Design review of a minibinder against a MoaD/ThiS family protein

A phenylalanine on a strand is the only aromatic residue in the binding site of this target, a MoaD/ThiS family protein from a Gemmatimonadales bacterium. Around it lie an isoleucine, several arginines and glycine-rich loops.

Target sequence: MSQTIRVFVNAGAVDLPSGADVGAAVRAFDPALERQVASGTAFVTDGRGIEIDTESPLAGGAILRVIVRARRSEGADADA

Starting binder, 80 residues: SLKDEIRGLKILGNFTQDVNDVKELIKTGIPAKDVLEIIKNIQADLKEDIAKQKLSKKIKRKLRALYRELDSLTIQVKAN

Structure prediction before any mutation:
Amino acid sequence: MSQTIRVFVNAGAVDLPSGADVGAAVRAFDPALERQVASGTAFVTDGRGIEIDTESPLAGGAILRVIVRARRSEGADADA
Amino acid sequence: SLKDEIRGLKILGNFTQDVNDVKELIKTGIPAKDVLEIIKNIQADLKEDIAKQKLSKKIKRKLRALYRELDSLTIQVKAN
């Protein structure tokens, strides 16, 4: 029998298969944010604000935050 | 030190946001068991950081207050 877990990404509840990792949670929440994490323009923290790997396993009730870097890009992306 | 106080304020800010997110989740009507699981995880993280992080007395008092607020939310969720 498969089991589901519920985790909390940026104030949104996300249902995942048991055994899912942080990356799967971010993708299920918002694929665009998952791409930003993969490219390094965003990163994921737990509820304490400590950065965690996208390959980290999840348990039910996990709290995740995706934080997008302001004005971070290869070369300046300032207002132009 | 100033660095310790800045880090402490960031930790406090992250947990304050976690508690506010719980209040928002309660308003959306997700099942009580899911809310209680999230609260339990936040409280475990609070307890760990209060015990292990280099934090001022003022910051620790505020974190303990958040812990007690989560206790109150637990009672509220179980009563409804």

All structures and binding effects described here are computed predictions, with no laboratory measurement behind them. The binder meets the site with two helices. Each design mutates the working design, meaning the best one so far, and is compared with it.

Design 1. D18E/I42S changes binder Asp18, which touches target Gly47 and forms a salt bridge with Arg65, and binder Ile42, which rests on target Ile63. The variant is predicted to underperform the working design and is dropped. It cannot be placed reliably on the target. The longer acid, the loss of a hydrophobic side chain, or both may be responsible.

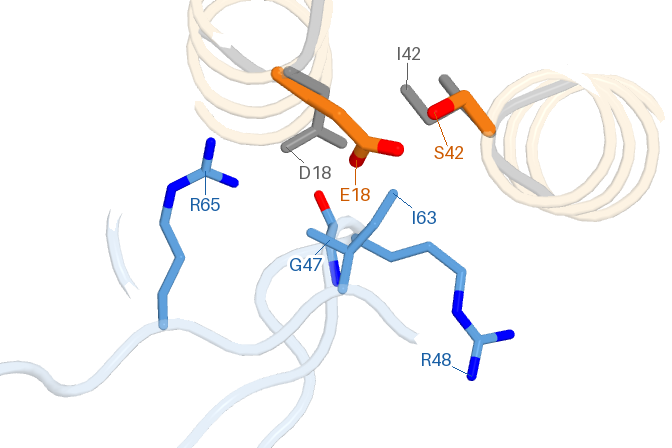
D18E/I42S laid onto the earlier design's pose, with old side chains gray, new ones orange, and target Gly47, Arg48, Ile63 and Arg65 blue. Only one of the repeated predictions is pictured each time, with dashes for its possible hydrogen bonds; some don't hold up in repeat predictions, and the text doesn't count them.

Design 2. D45E lengthens binder Asp45, which lies against target Arg48 from helix 2. The computed verdict is an impaired binder, so aspartate stays. No dependable bound arrangement emerges. Since the charge is unchanged, side-chain length probably matters here.

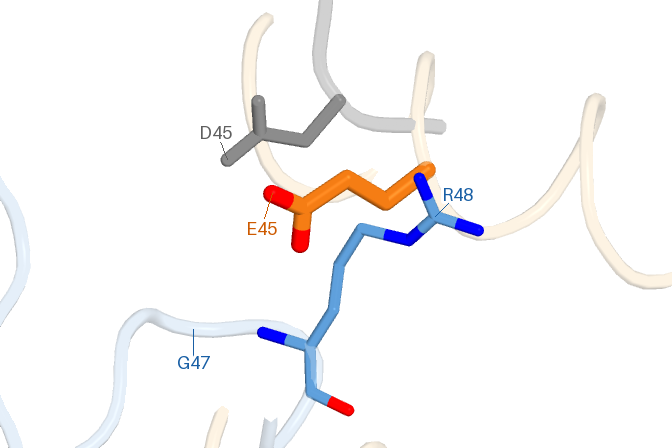
D45E beside target Gly47 and Arg48.

Design 3. I38V shortens binder Ile38, a helix 2 residue touching target Ile63. The mutant should bind far more avidly, by prediction, and becomes the working design. Val38 meets target Phe8 and Gly61 as well as Ile63, and binder Asp18 now reaches Ile63 too. The smaller side chain probably lets the helices settle closer to the strands.

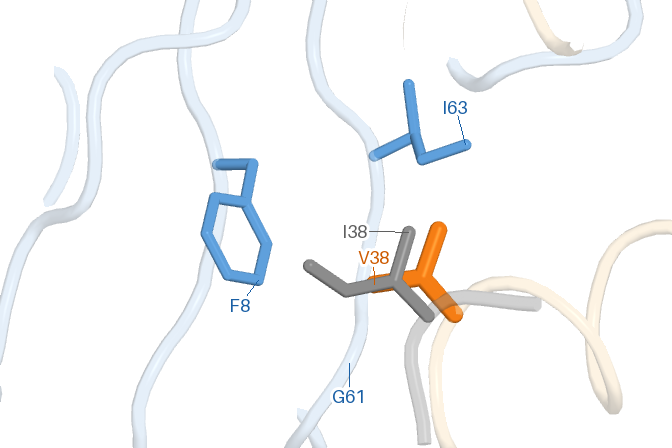
I38V with target Phe8, Gly61 and Ile63.

Design 4. E24L/E37Q replaces binder Glu24, which has no persistent target contact, and Glu37, which lies over target Gly60 and Gly61. Binding is expected to increase, and both mutations are carried forward. Leu24 only grazes target Ala11, while Gln37 keeps the Gly61 contact. Removing charge beside uncharged loops may help, but neither mutation can be credited alone.

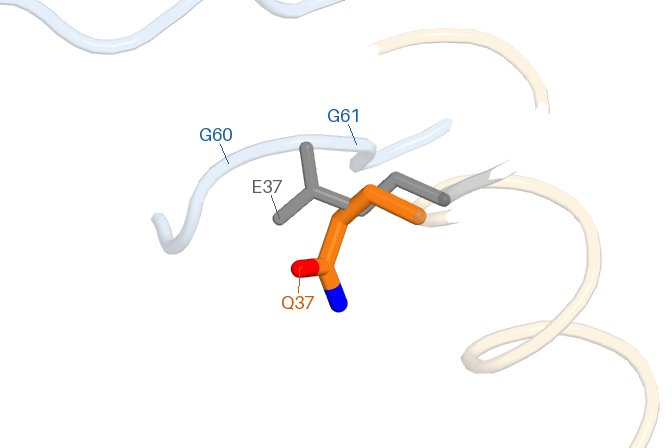
E37Q beside target Gly60 and Gly61.

Design 5. D21Y puts an aromatic ring on helix 1 in place of binder Asp21, a salt-bridge partner of target Arg65. Adding it is predicted to make binding far weaker, and it is discarded. The variant's placement is uncertain. Loss of the charge pair is a likely cause, perhaps compounded by bulk.

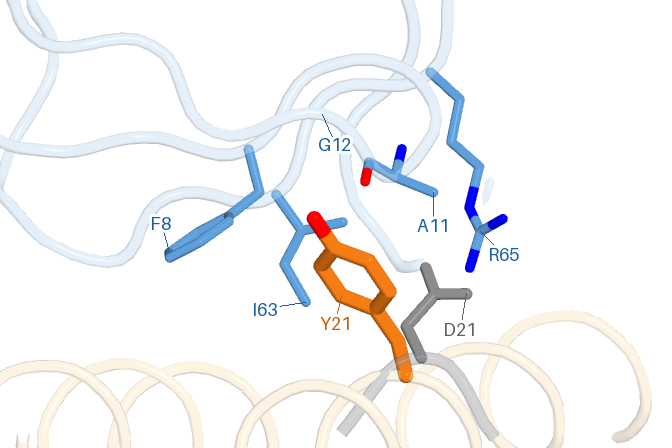
D21Y with target Phe8, Ala11, Ile63 and Arg65.

Design 6. D18Q neutralizes binder Asp18, which touches target Gly47 and Ile63 and pairs with Arg65. In modelled binding it underperforms the working design, which stands. Gln18 keeps the packing and forms a hydrogen bond to the Gly47 backbone, but this apparently does not repay the lost salt bridge.

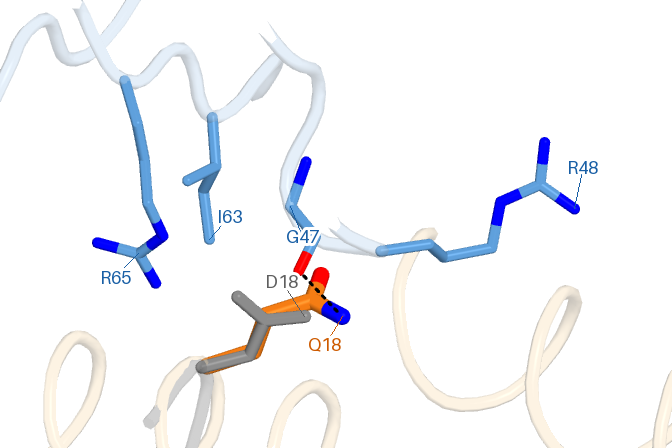
D18Q with target Gly47, Arg48, Ile63 and Arg65.

Design 7. P31R alters binder Pro31, a loop residue that brushes target Arg6. The predicted verdict is an equivalent binder, and proline is retained. Arg31 brings a positive charge close to Arg6. A flexible side chain at the rim may be solvated well enough to soften the repulsion.

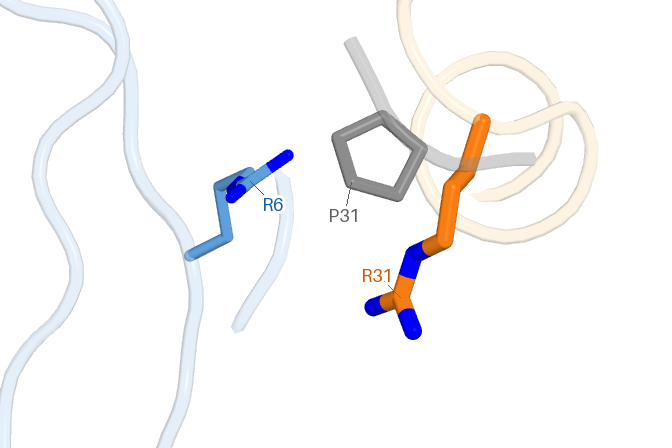
P31R beside target Arg6.

Design 8. V38T swaps a methyl for a hydroxyl on binder Val38, which contacts target Phe8, Gly61 and Ile63. The mutant is expected to bind much as the working design does, and valine stays. Thr38 loses Phe8, keeps the other contacts and adds a hydrogen bond to the Gly61 backbone. Together with I38V, this suggests that compact shape matters more here than strict hydrophobicity.

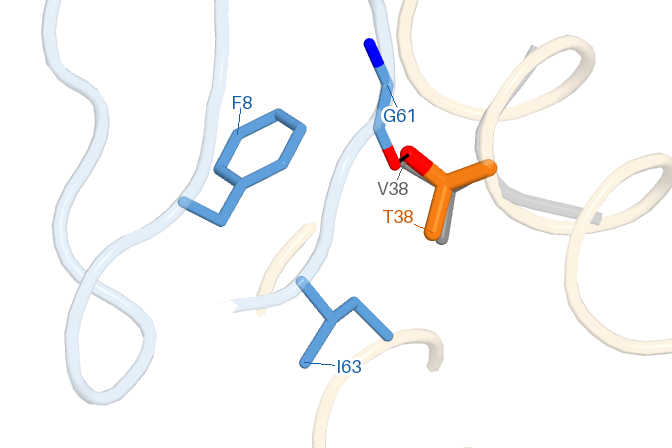
V38T with target Phe8, Gly61 and Ile63.

Design 9. N14R/D21G replaces binder Asn14, which lies against target Arg48 and hydrogen-bonds to its backbone, and binder Asp21, which pairs with target Arg65. Binding is expected to decrease sharply, so neither mutation is kept. No trustworthy complex is available to inspect. The missing acid, a positive charge near Arg48 and a helix-loosening glycine could each contribute.

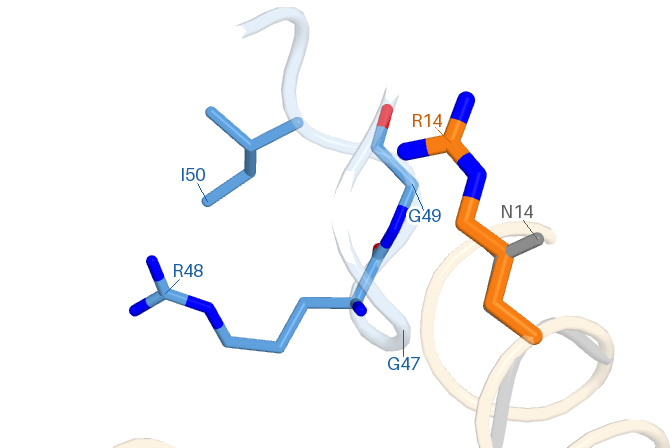
N14R laid onto the earlier design's pose, with target Gly47, Arg48, Gly49 and Ile50.

Design 10. L25F enlarges binder Leu25, which leans on target Phe8 from helix 1. Adding it is predicted to make binding tighter, and it joins the working design. Phe25 holds the Phe8 contact and extends to target Ala11. The broad ring probably covers this nonpolar patch more fully than leucine does.

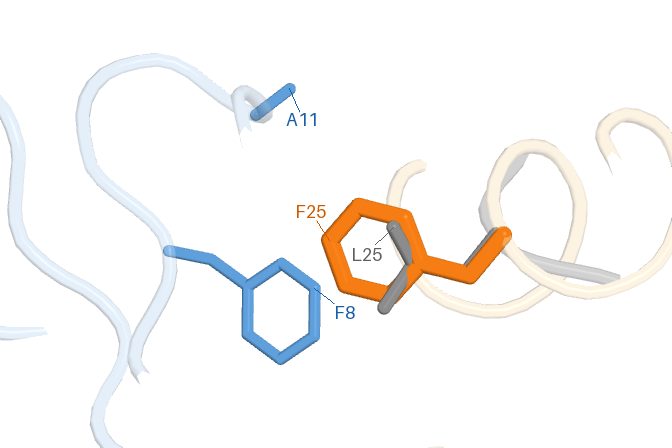
L25F beside target Phe8 and Ala11.

Design 11. D21S/P31R changes binder Asp21, paired with target Arg65, and binder Pro31, lightly touching target Arg6. Predicted binding falls far below that of the working design, and the pair is set aside. Ser21 merely skims target Ala11, Arg31 again approaches Arg6, and binder Glu48 gains a salt bridge to target Arg48. Because P31R alone changes little, the lost Arg65 pairing is the likelier cause.

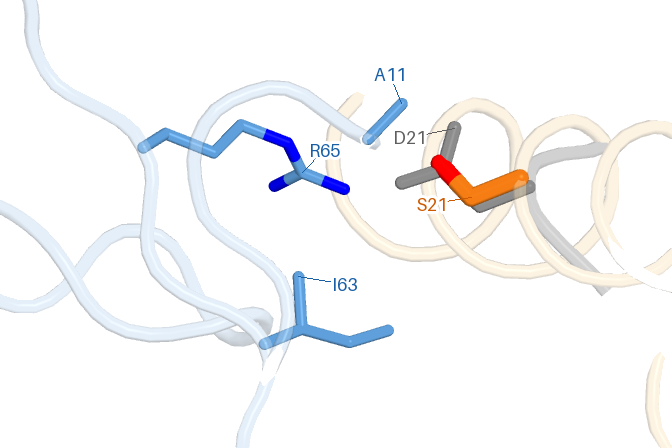
D21S with target Ala11, Ile63 and Arg65.

Design 12. D45L places a hydrophobic side chain where binder Asp45 meets target Arg48. The modelled verdict is an impaired binder, and the mutation is dropped. Leu45 still touches Arg48, binder Glu48 pairs with that arginine, and binder Gln37 reaches target Gly60. However, binder Asn41 loses its hydrogen bonds to the backbone of target Gly60 and Gly61. That loss, or the missing short acid, may outweigh the gains.

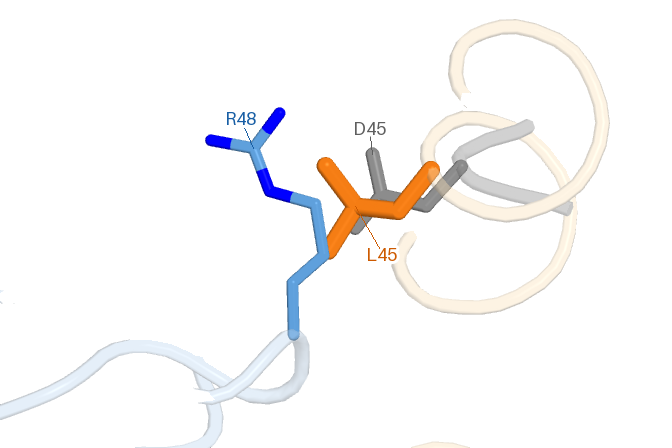
D45L beside target Arg48.

Design 13. D21I substitutes a branched hydrocarbon for binder Asp21, the partner of target Arg65. The mutant is predicted to bind far less avidly and is not kept. Ile21 touches target Ile63, while binder Asp18 loses its own contact there. Every replacement tried at position 21 removes the acid, which points to the salt bridge as the common loss.

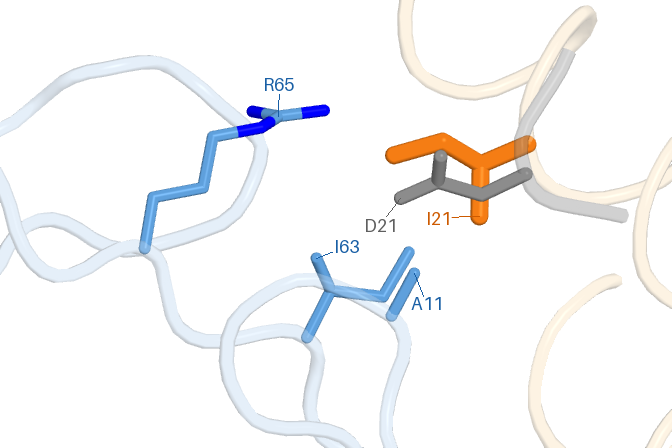
D21I with target Ala11, Ile63 and Arg65.

Design 14. F25D exchanges binder Phe25, which covers target Phe8 and Ala11, for a small acid. Binding is expected to decrease, so phenylalanine remains. Asp25 hardly reaches Phe8. Binder Asp49 gains a salt bridge to target Arg48 and binder Gln37 touches target Gly60, but these apparently cannot offset uncovering the nonpolar patch.

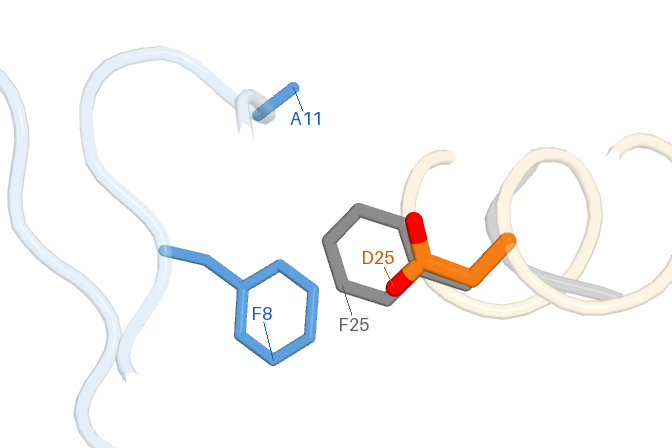
F25D beside target Phe8 and Ala11.

Design 15. I30Q makes binder Ile30, a loop residue resting on target Phe8, polar. Adding it is predicted to leave binding about the same, and isoleucine stays. Gln30 still touches Phe8 and forms a hydrogen bond to target Arg6, while binder Gln37 reaches target Gly60. The new contacts may roughly balance the reduced hydrophobicity.

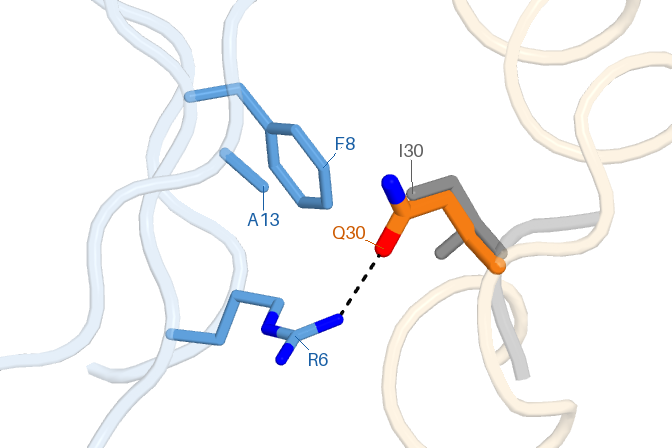
I30Q with target Arg6, Phe8 and Ala13.

Design 16. Q37H/D45Q changes binder Gln37, next to target Gly61, and binder Asp45, next to target Arg48. The variant is computed to underperform the working design and is not adopted. His37 touches target Gly60 and Gly61 and hydrogen-bonds to the Gly60 backbone, while Gln45 stays against Arg48. These contacts do not explain the decline. The other position 45 variants cast suspicion on D45Q, though it is not tested alone.

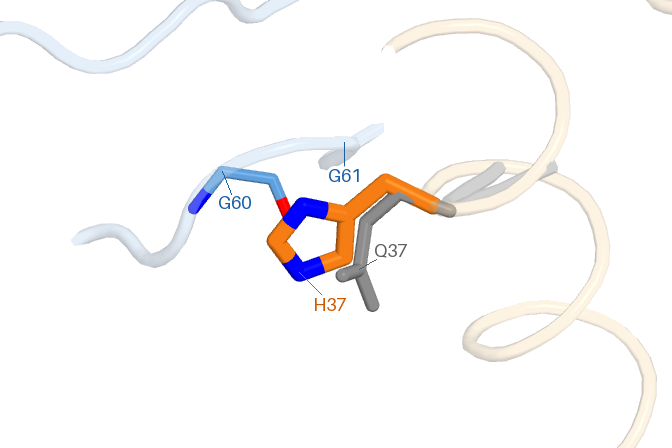
Q37H beside target Gly60 and Gly61.

The best design overall is design 10, which carries E24L/L25F/E37Q/I38V. It is predicted to bind far better than the start, and its interface is modelled with confidence.

Final sequence: SLKDEIRGLKILGNFTQDVNDVKLFIKTGIPAKDVLQVIKNIQADLKEDIAKQKLSKKIKRKLRALYRELDSLTIQVKAN

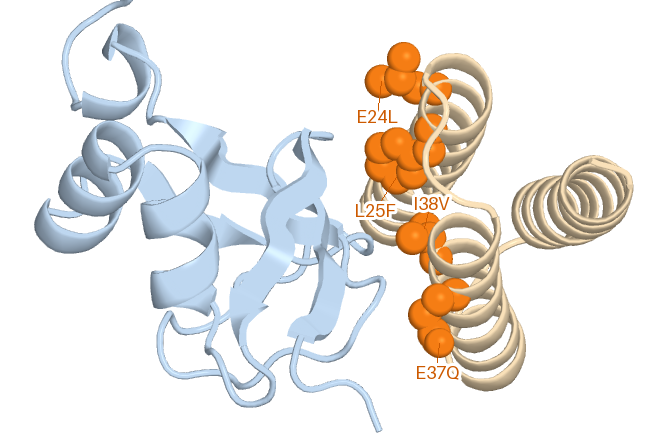
The final complex, with the target pale blue, the binder pale orange and the side chains of E24L/L25F/E37Q/I38V as orange spheres.

The predictions favor a binder that fits closely over target Phe8 and Ile63 and offers short acids to the surrounding arginines. The nonpolar patch prefers a compact valine or threonine at binder position 38 and an aromatic ring at 25. Target Arg65 wants aspartate at binder position 18 and especially at 21, while target Arg48 is best served by aspartate at 45.

Binder Asn14 and Asn41 hydrogen-bond to the target's loop backbones, binder Asp34 pairs with target Arg6, and binder Ile42 covers target Ile63, although no design isolates their contributions. In the binder, Leu24 and Gln37 are favored as a pair, and loop positions 30 and 31 tolerate the polar residues tried. The predictions argue against removing the acids facing Arg65, lengthening or neutralizing Asp45, placing an acid at 25, or returning to the bulkier isoleucine at 38.